The target is a DUF4232 domain-containing protein from Allokutzneria, possibly a single domain of it. The site spans a face of β-strands, the neighbouring loops and a little helix, and the binder is a nanobody.

Target sequence: MNRNTVVRGITAAAVAFGGLAVATTGVANAGTPAPCTASELTATAGDGQQGQDPLFRQLVVEFKAKDGVHCQLKGLPGELTFYKDGKPIPVTPKVKDADRAQVIDVRGIDTATLIVDIPKDGAPVTPTDEVSFTLPSANADVIRLPYTAGVAETPTISPVIGPTG

Starting nanobody: QVQLQESGGGLVQPGGSLRLSCAASGSSFFVFKVGWYRQTPGNQRELVATIRGDGSTGYADSLKGRFTISRENAENTVYLQMNSLKPEDTAIYYCKYLVRLYDEYAQFYWGQGTQVTVSS

Folding the sequences together gives this model.
């Protein structure tokens, strides 16, 4: 009897939004490449502009898509952290050029590039052996890389740059 | 603004050598890295060699030992020395600079390309 009453329609089973999780995965922008995950990329760190910039050294990270991958990056790295012997050296970076962020298509031979500017002089350099940050991606996967050049306050981050379209 | 000029391409016999140049000019800018890429007929553009600001280099595995990238810092010019050339090296070769204009944002600039043809 009370079946009608409760409007079992609430069985909101419809609330089986569980299917939602699957559906959302399935409808994540057909035709638009998905945001990059760390597993889709090979990341390498290097030093840029050594000897050319009198005030800053650069941590330069290149992201290359693995074979057959096409994914997207945009914006700033998050949670930038340096390490020495497993101990975090947190920094509060300044942001440069946030208004220049573009969607970057990572695929094939072209890499996407992150640049972190680190002061050369003035402040004491703290020794490092590793750096981490979250990808500039909706996935925000963590990237950890060797980095031994040291860090001084205050680093500057800027949006990832690379091929567009 | 940065302008790139590649030169040094041309026709060469198998086993020969060529030296490509890519000169960058413009307002004040800082160079983060430079790459040489090539596009062979019927294939995607591929990275040949790269040199970073710290002078470190990288090469495509298939080209290791035959090609050498180098840089003249004072001239903002990057070279690709190509030795022991083979017909499969026939391609348009492009340089690509990652630079930052002073007080601006970093971005890539491409050269227009220079043709290398290896044929008897």

Every structure and outcome here is computed rather than measured. Residues are numbered sequentially along each chain, not by an antibody scheme.

## Trial 1: G53S

Binder Gly53, in CDR2, grazes the target loop from Asp47 to Gln50. Does G53S help, hurt or do nothing? It helps predicted binding and becomes the running best. Serine only brushes target Gly48, but the pose shifts: binder Lys33 gains a hydrogen bond to the target's Thr111 backbone, while some other contacts go. The gain may come from this reseating.

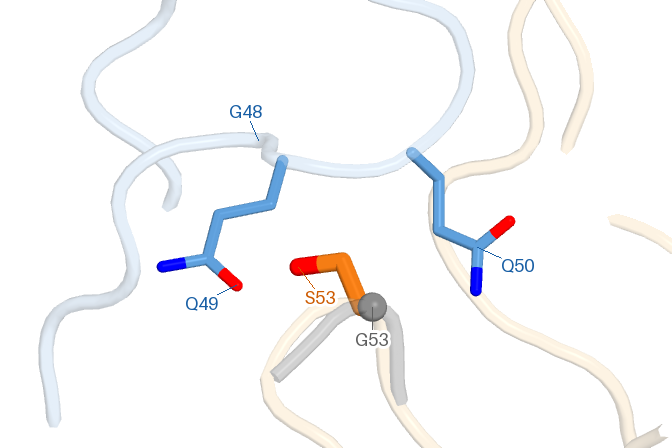
G53S by target Gly48, Gln49 and Gln50, with the old binder laid onto the new pose (old residue gray, new orange, target blue). Each close-up shows one of several predicted models, with close polar atoms joined by dashes; the text goes by what most predictions agree on, which may be fewer bonds.

## Trial 2: Y59K/Y105E

Binder Tyr59, in CDR2, skims target Ile109, while Tyr105, in CDR3, rests against target Asp97 and Arg100, hydrogen-bonding to the latter. Does Y59K/Y105E make a weaker binder? Yes, far weaker in the prediction, with no reliable pose. Lost aromatic packing is a plausible cause, though neither mutation is isolated.

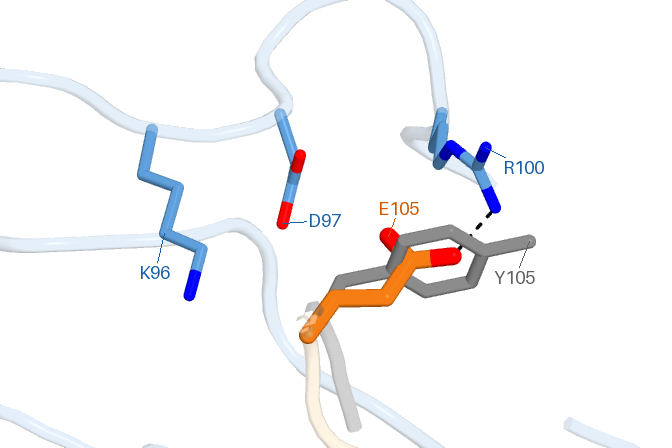
Y105E near target Lys96, Asp97 and Arg100.

## Trial 3: F30I/F32P

In CDR1, Phe30 lies along target Gly51, Gln52 and Asp53, and Phe32 covers target Gln58, Val60 and Ile115. Does F30I/F32P improve or worsen binding? It greatly worsens modelled binding, leaving the placement uncertain. Two aromatic rings are lost, and proline may also distort the loop.

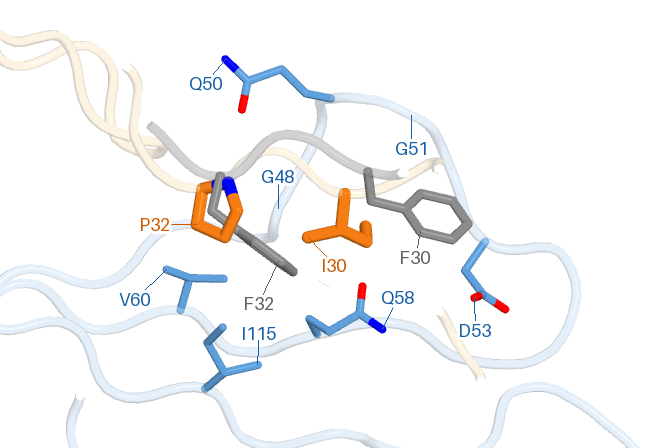
F30I/F32P with target Gly51, Asp53, Gln58, Val60 and Ile115.

## Trial 4: F108T

Phe108, in CDR3, sits against target Ile161 and Gly162. Does F108T push affinity up or down? Predicted affinity goes far down, and no dependable pose emerges. Threonine is probably too small and polar to cover this patch.

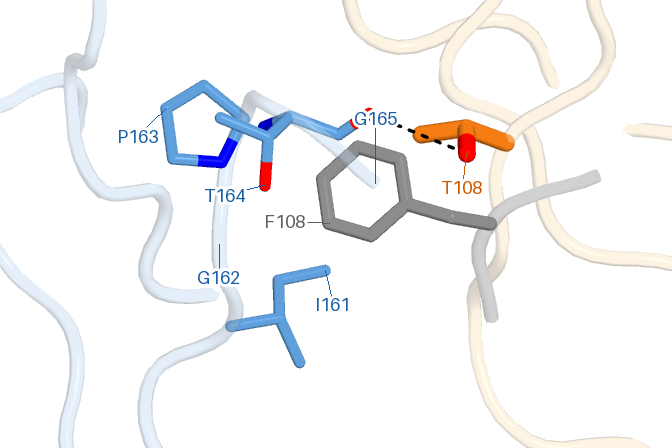
F108T beside the target stretch from Ile161 to Gly165.

## Trial 5: Y105D

Binder Tyr105 lays its ring against target Asp97 and Arg100. Does Y105D make the binder stick better? No, computed binding is much worse. Aspartate forms a salt bridge with target Arg100 but approaches the equally negative Asp97. Repulsion and the missing ring likely outweigh the bridge.

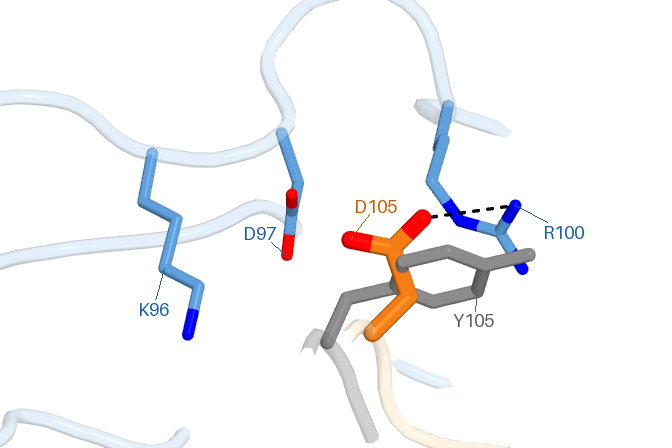
Y105D with target Lys96, Asp97 and Arg100.

## Trial 6: F108G

Binder Phe108 covers target Ile161 and Gly162. Is F108G helpful, harmful or neutral? It is predicted to be very harmful, with no trustworthy pose. Glycine removes the side chain entirely, and together with threonine this suggests the patch needs a large hydrophobic partner.

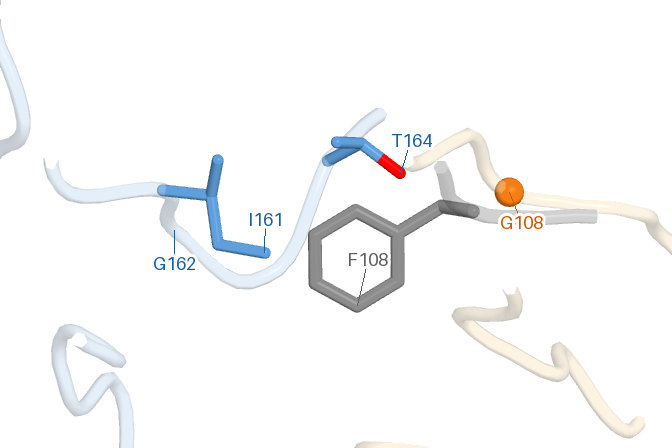
F108G near target Ile161, Gly162 and Thr164.

## Trial 7: F30N/A106P

Binder Phe30 leans on the target loop from Gly51 to Asp53, and Ala106, in CDR3, just reaches target Ile115 and Ile161. Does F30N/A106P weaken binding? No, predicted binding is stronger, and both mutations are carried forward. Asn30 touches that loop only lightly, Pro106 nestles against both isoleucines, and CDR3 gives up hydrogen bonds to target Lys96 and Arg100. Proline may stiffen CDR3, but either mutation could account for the gain.

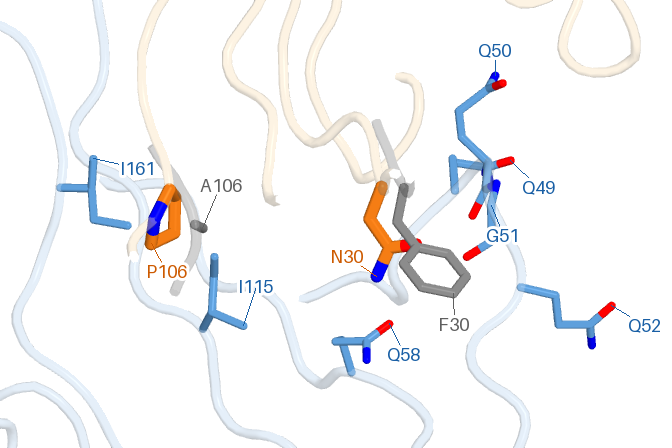
F30N/A106P with target Gln49, Gly51, Gln52, Ile115 and Ile161.

## Trial 8: L98F/Y105M

In CDR3, Leu98 contacts target Thr113 and Ile161, and Tyr105 meets target Asp97 and Arg100. Is binding improved or worsened by L98F/Y105M? It is sharply worsened in the model, which finds no convincing pose. Phenylalanine may crowd the strand surface, or flexible methionine may replace a ring poorly.

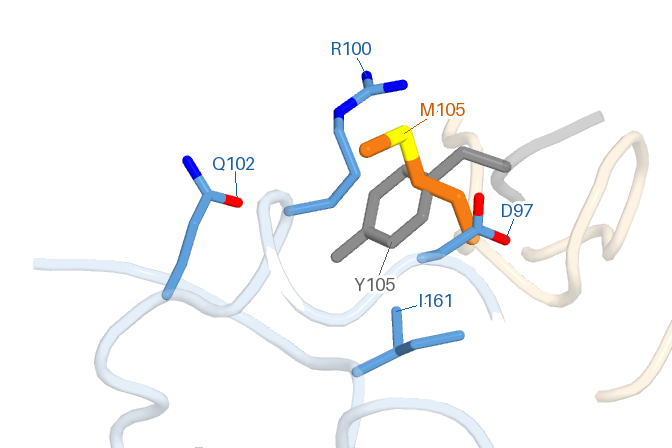
Y105M laid onto the earlier design's pose, near target Asp97, Arg100 and Ile161.

## Trial 9: F32Y/G58D

Binder Phe32 lies over target Gln58, Val60 and Ile115, while Gly58, in CDR2, hardly reaches target Ile109. Which way does F32Y/G58D move affinity? Up, by prediction, and both join the running best. Tyr32 keeps the packing and adds a hydrogen bond to target Gln58. Binder Asp58 settles against target Ile109 and Lys64, forming a salt bridge with the lysine. Binder Tyr105 also gains hydrogen bonds to the target backbone. Any of these new polar pairings could explain the improvement.

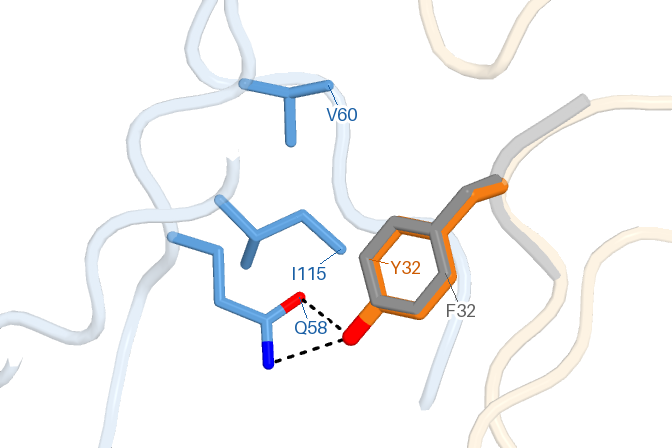
F32Y with target Gln58, Val60 and Ile115.

## Trial 10: Y105F

Binder Tyr105 now touches target Asp97, Arg100, Ser158, Pro159 and Ile161, and hydrogen-bonds to the backbone of Pro159 and Val160. Does Y105F tighten the grip? No, predicted binding stays roughly where it was, and tyrosine is retained. Phenylalanine loses the hydrogen bonds but still contacts target Asp97, Arg100 and Pro159, so the ring seems to matter more than the hydroxyl.

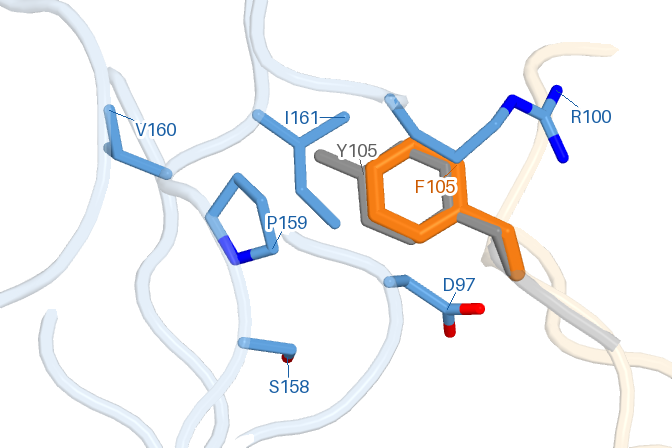
Y105F among target Asp97, Arg100, Pro159 and Val160.

## Trial 11: Y105K

Binder Tyr105 spans target Asp97, Arg100 and the segment around Pro159. Does Y105K help, hurt or change nothing? It hurts modelled binding badly. Lysine keeps contact only with target Arg100, and binder Leu98 loses its packing against target Ile161. Adjacent positive charges probably compound the loss of the ring.

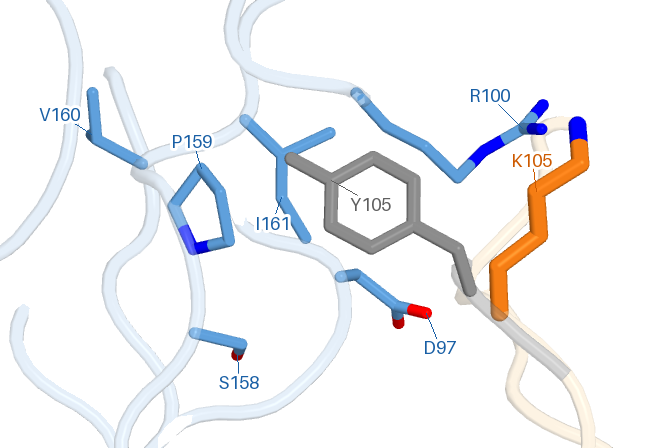
Y105K near target Asp97, Arg100 and Pro159.

## Trial 12: R52I/Y105S

Arg52, in CDR2, lies against target Glu62, and binder Tyr105 against target Asp97, Arg100 and Pro159. Is R52I/Y105S a weaker binder? Yes, it is predicted to be much weaker. Ile52 still meets target Glu62 and Ser105 hydrogen-bonds to target Asp97, but the pose shifts. The vanished ring packing is a likely cause, although R52I may contribute.

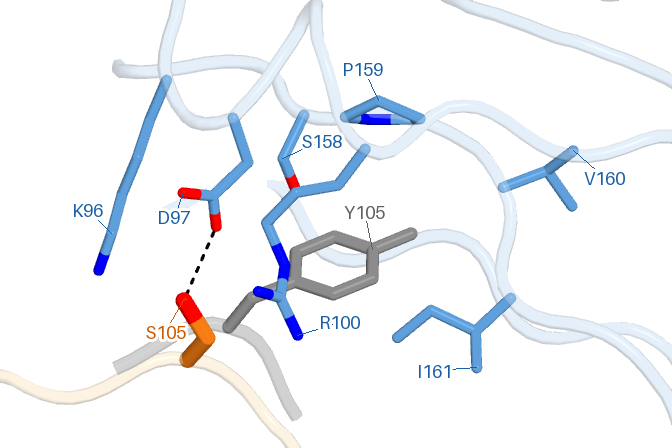
Y105S with target Asp97, Arg100 and Pro159.

## Trial 13: Y105D/F108L

Binder Tyr105 reaches from target Asp97 to Ile161, and binder Phe108 continues over Ile161 and Gly162. Will Y105D/F108L improve or worsen the hold on the target? It worsens computed binding by a wide margin. Aspartate again pairs with target Arg100 close to Asp97, while leucine makes no lasting contact. Hydrophobicity without a ring's reach may be insufficient at 108, though Y105D alone is already damaging in trial 5.

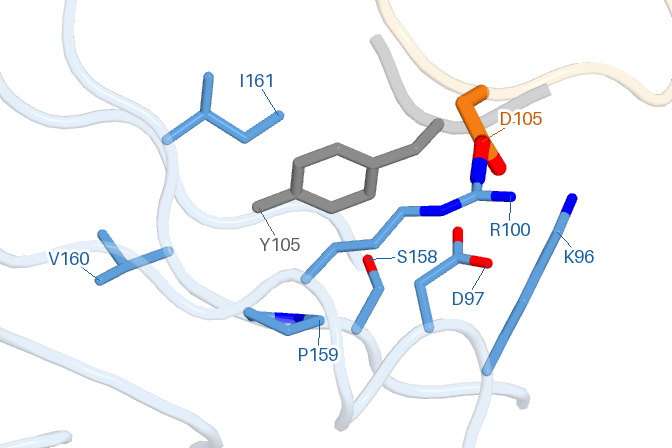
Y105D among target Lys96, Asp97, Arg100 and Ile161.

## Trial 14: K33V/D58Q

Lys33, in CDR1, forms a salt bridge with target Glu62 and hydrogen bonds with Thr111 and Thr113. Binder Asp58 pairs with target Lys64. Does K33V/D58Q raise or lower affinity? It lowers expected affinity steeply, and the pose is unresolved. Neither replacement is charged, so losing the salt bridges is the likely reason, with each one's share unknown.

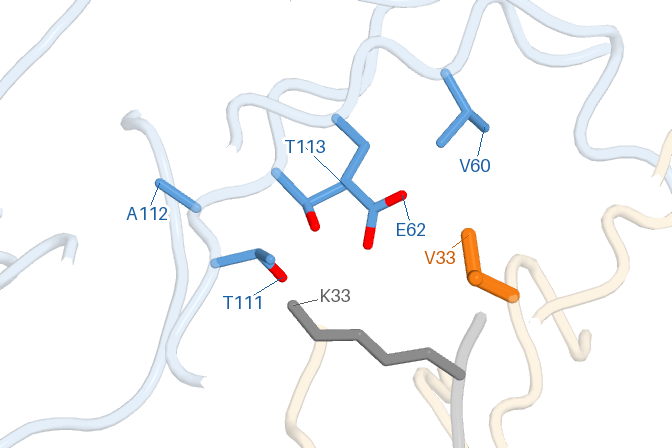
K33V near target Glu62, Thr111 and Thr113.

## Trial 15: D58E

Binder Asp58 touches target Ile109 and offsets the charge of target Lys64. Does D58E make the binder hold on better? No, predicted binding is worse. Glutamate keeps both contacts and the salt bridge, while binder Ser53 loses its packing against target Gly48. The longer side chain may nudge CDR2, but the contacts offer no clear explanation.

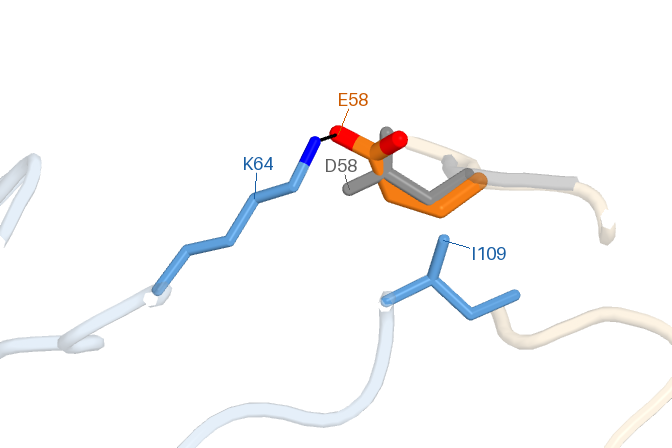
D58E with target Lys64 and Ile109.

## Trial 16: Y32W/Y59P

Binder Tyr32 hydrogen-bonds to target Gln58 and covers Val60 and Ile115, while Tyr59, in CDR2, grazes target Ile109. Is Y32W/Y59P a help, a hindrance or neither? A large hindrance to predicted binding. Trp32 finds no stable contact, Pro59 remains peripheral, and binder Tyr37 loses its hydrogen bond to target Asp110. Tryptophan may be too bulky, or proline may disturb the backbone.

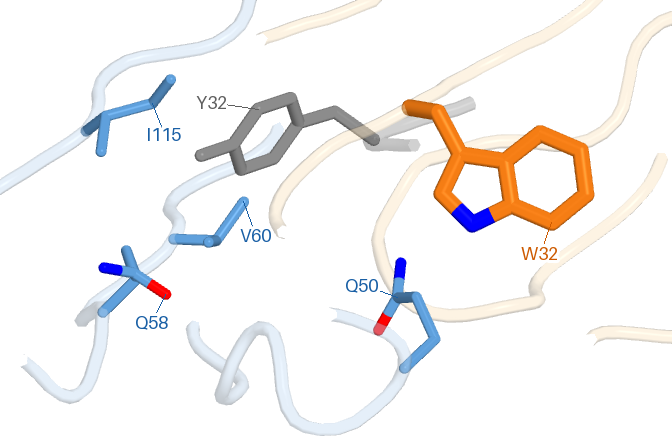
Y32W near target Gln58, Val60 and Ile115.

## Trial 17: Y105R/P106I

Binder Tyr105 rests against target Asp97, Arg100 and Pro159, and binder Pro106 now only brushes target Ile115 and Ile161. Does Y105R/P106I loosen binding? Yes, greatly in the prediction, with no settled pose. Arginine may be repelled by target Arg100, and removing proline may relax CDR3.

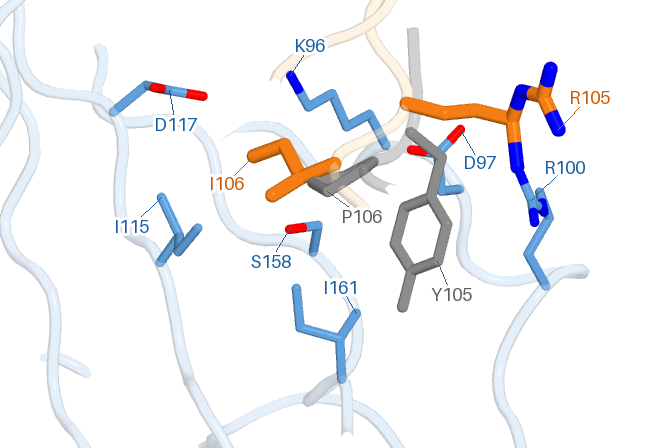
Y105R/P106I with target Asp97, Arg100, Ile115 and Ile161.

## Trial 18: L98G/P106D

Binder Leu98 presses on target Thr113 and Ile161, and binder Pro106 sits near target Ile115 and Ile161. Does L98G/P106D improve or worsen binding? It severely worsens computed binding, and the binder cannot be placed reliably. The pair probably strips hydrophobic cover while putting a charge beside the isoleucines.

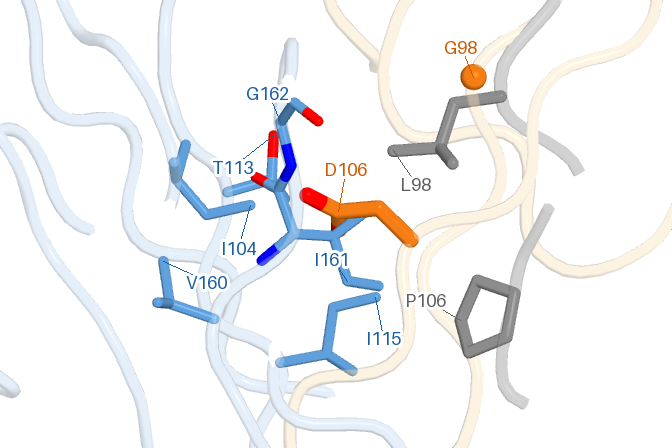
L98G/P106D laid onto the earlier design's pose, near target Thr113, Ile115 and Ile161.

## What the predictions favor

The best design comes from trial 9, carries F30N/F32Y/G53S/G58D/A106P, and is predicted to bind far better than the start.

Final sequence: QVQLQESGGGLVQPGGSLRLSCAASGSSFNVYKVGWYRQTPGNQRELVATIRSDGSTDYADSLKGRFTISRENAENTVYLQMNSLKPEDTAIYYCKYLVRLYDEYPQFYWGQGTQVTVSS

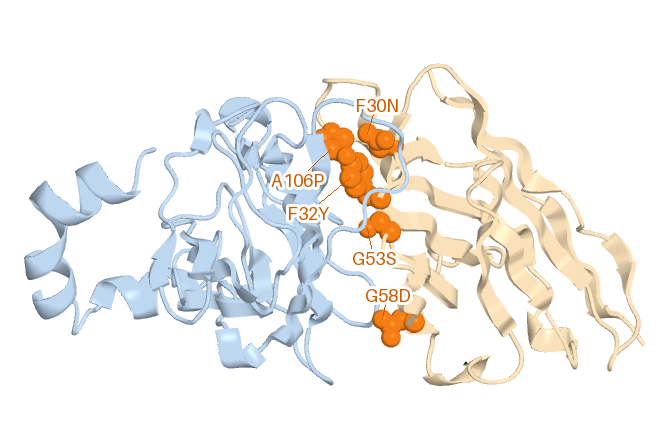
The final complex, with the target pale blue, the binder pale orange and the mutated side chains as orange spheres.

The predictions favor hydrophobic cover for target Val60, Ile115 and Ile161, supplied by binder Tyr32, Leu98 and Phe108. They also favor an aromatic ring at binder position 105, either tyrosine or phenylalanine, against target Asp97, Arg100 and Pro159. Around these, the modelled interface matches charges: binder Lys33 with target Glu62, binder Asp58 with target Lys64, and binder Arg100 with target Asp117. In the binder, serine is preferred to glycine at 53 and aspartate to glutamate at 58, while Asn30 and Pro106 are supported only as a pair.

The predictions most clearly disfavor charged residues at binder position 105 and small ones at 108. Paired mutations also suggest, less firmly, avoiding proline or tryptophan at 32, a change of size at Leu98, and loss of the charges at 33 and 58.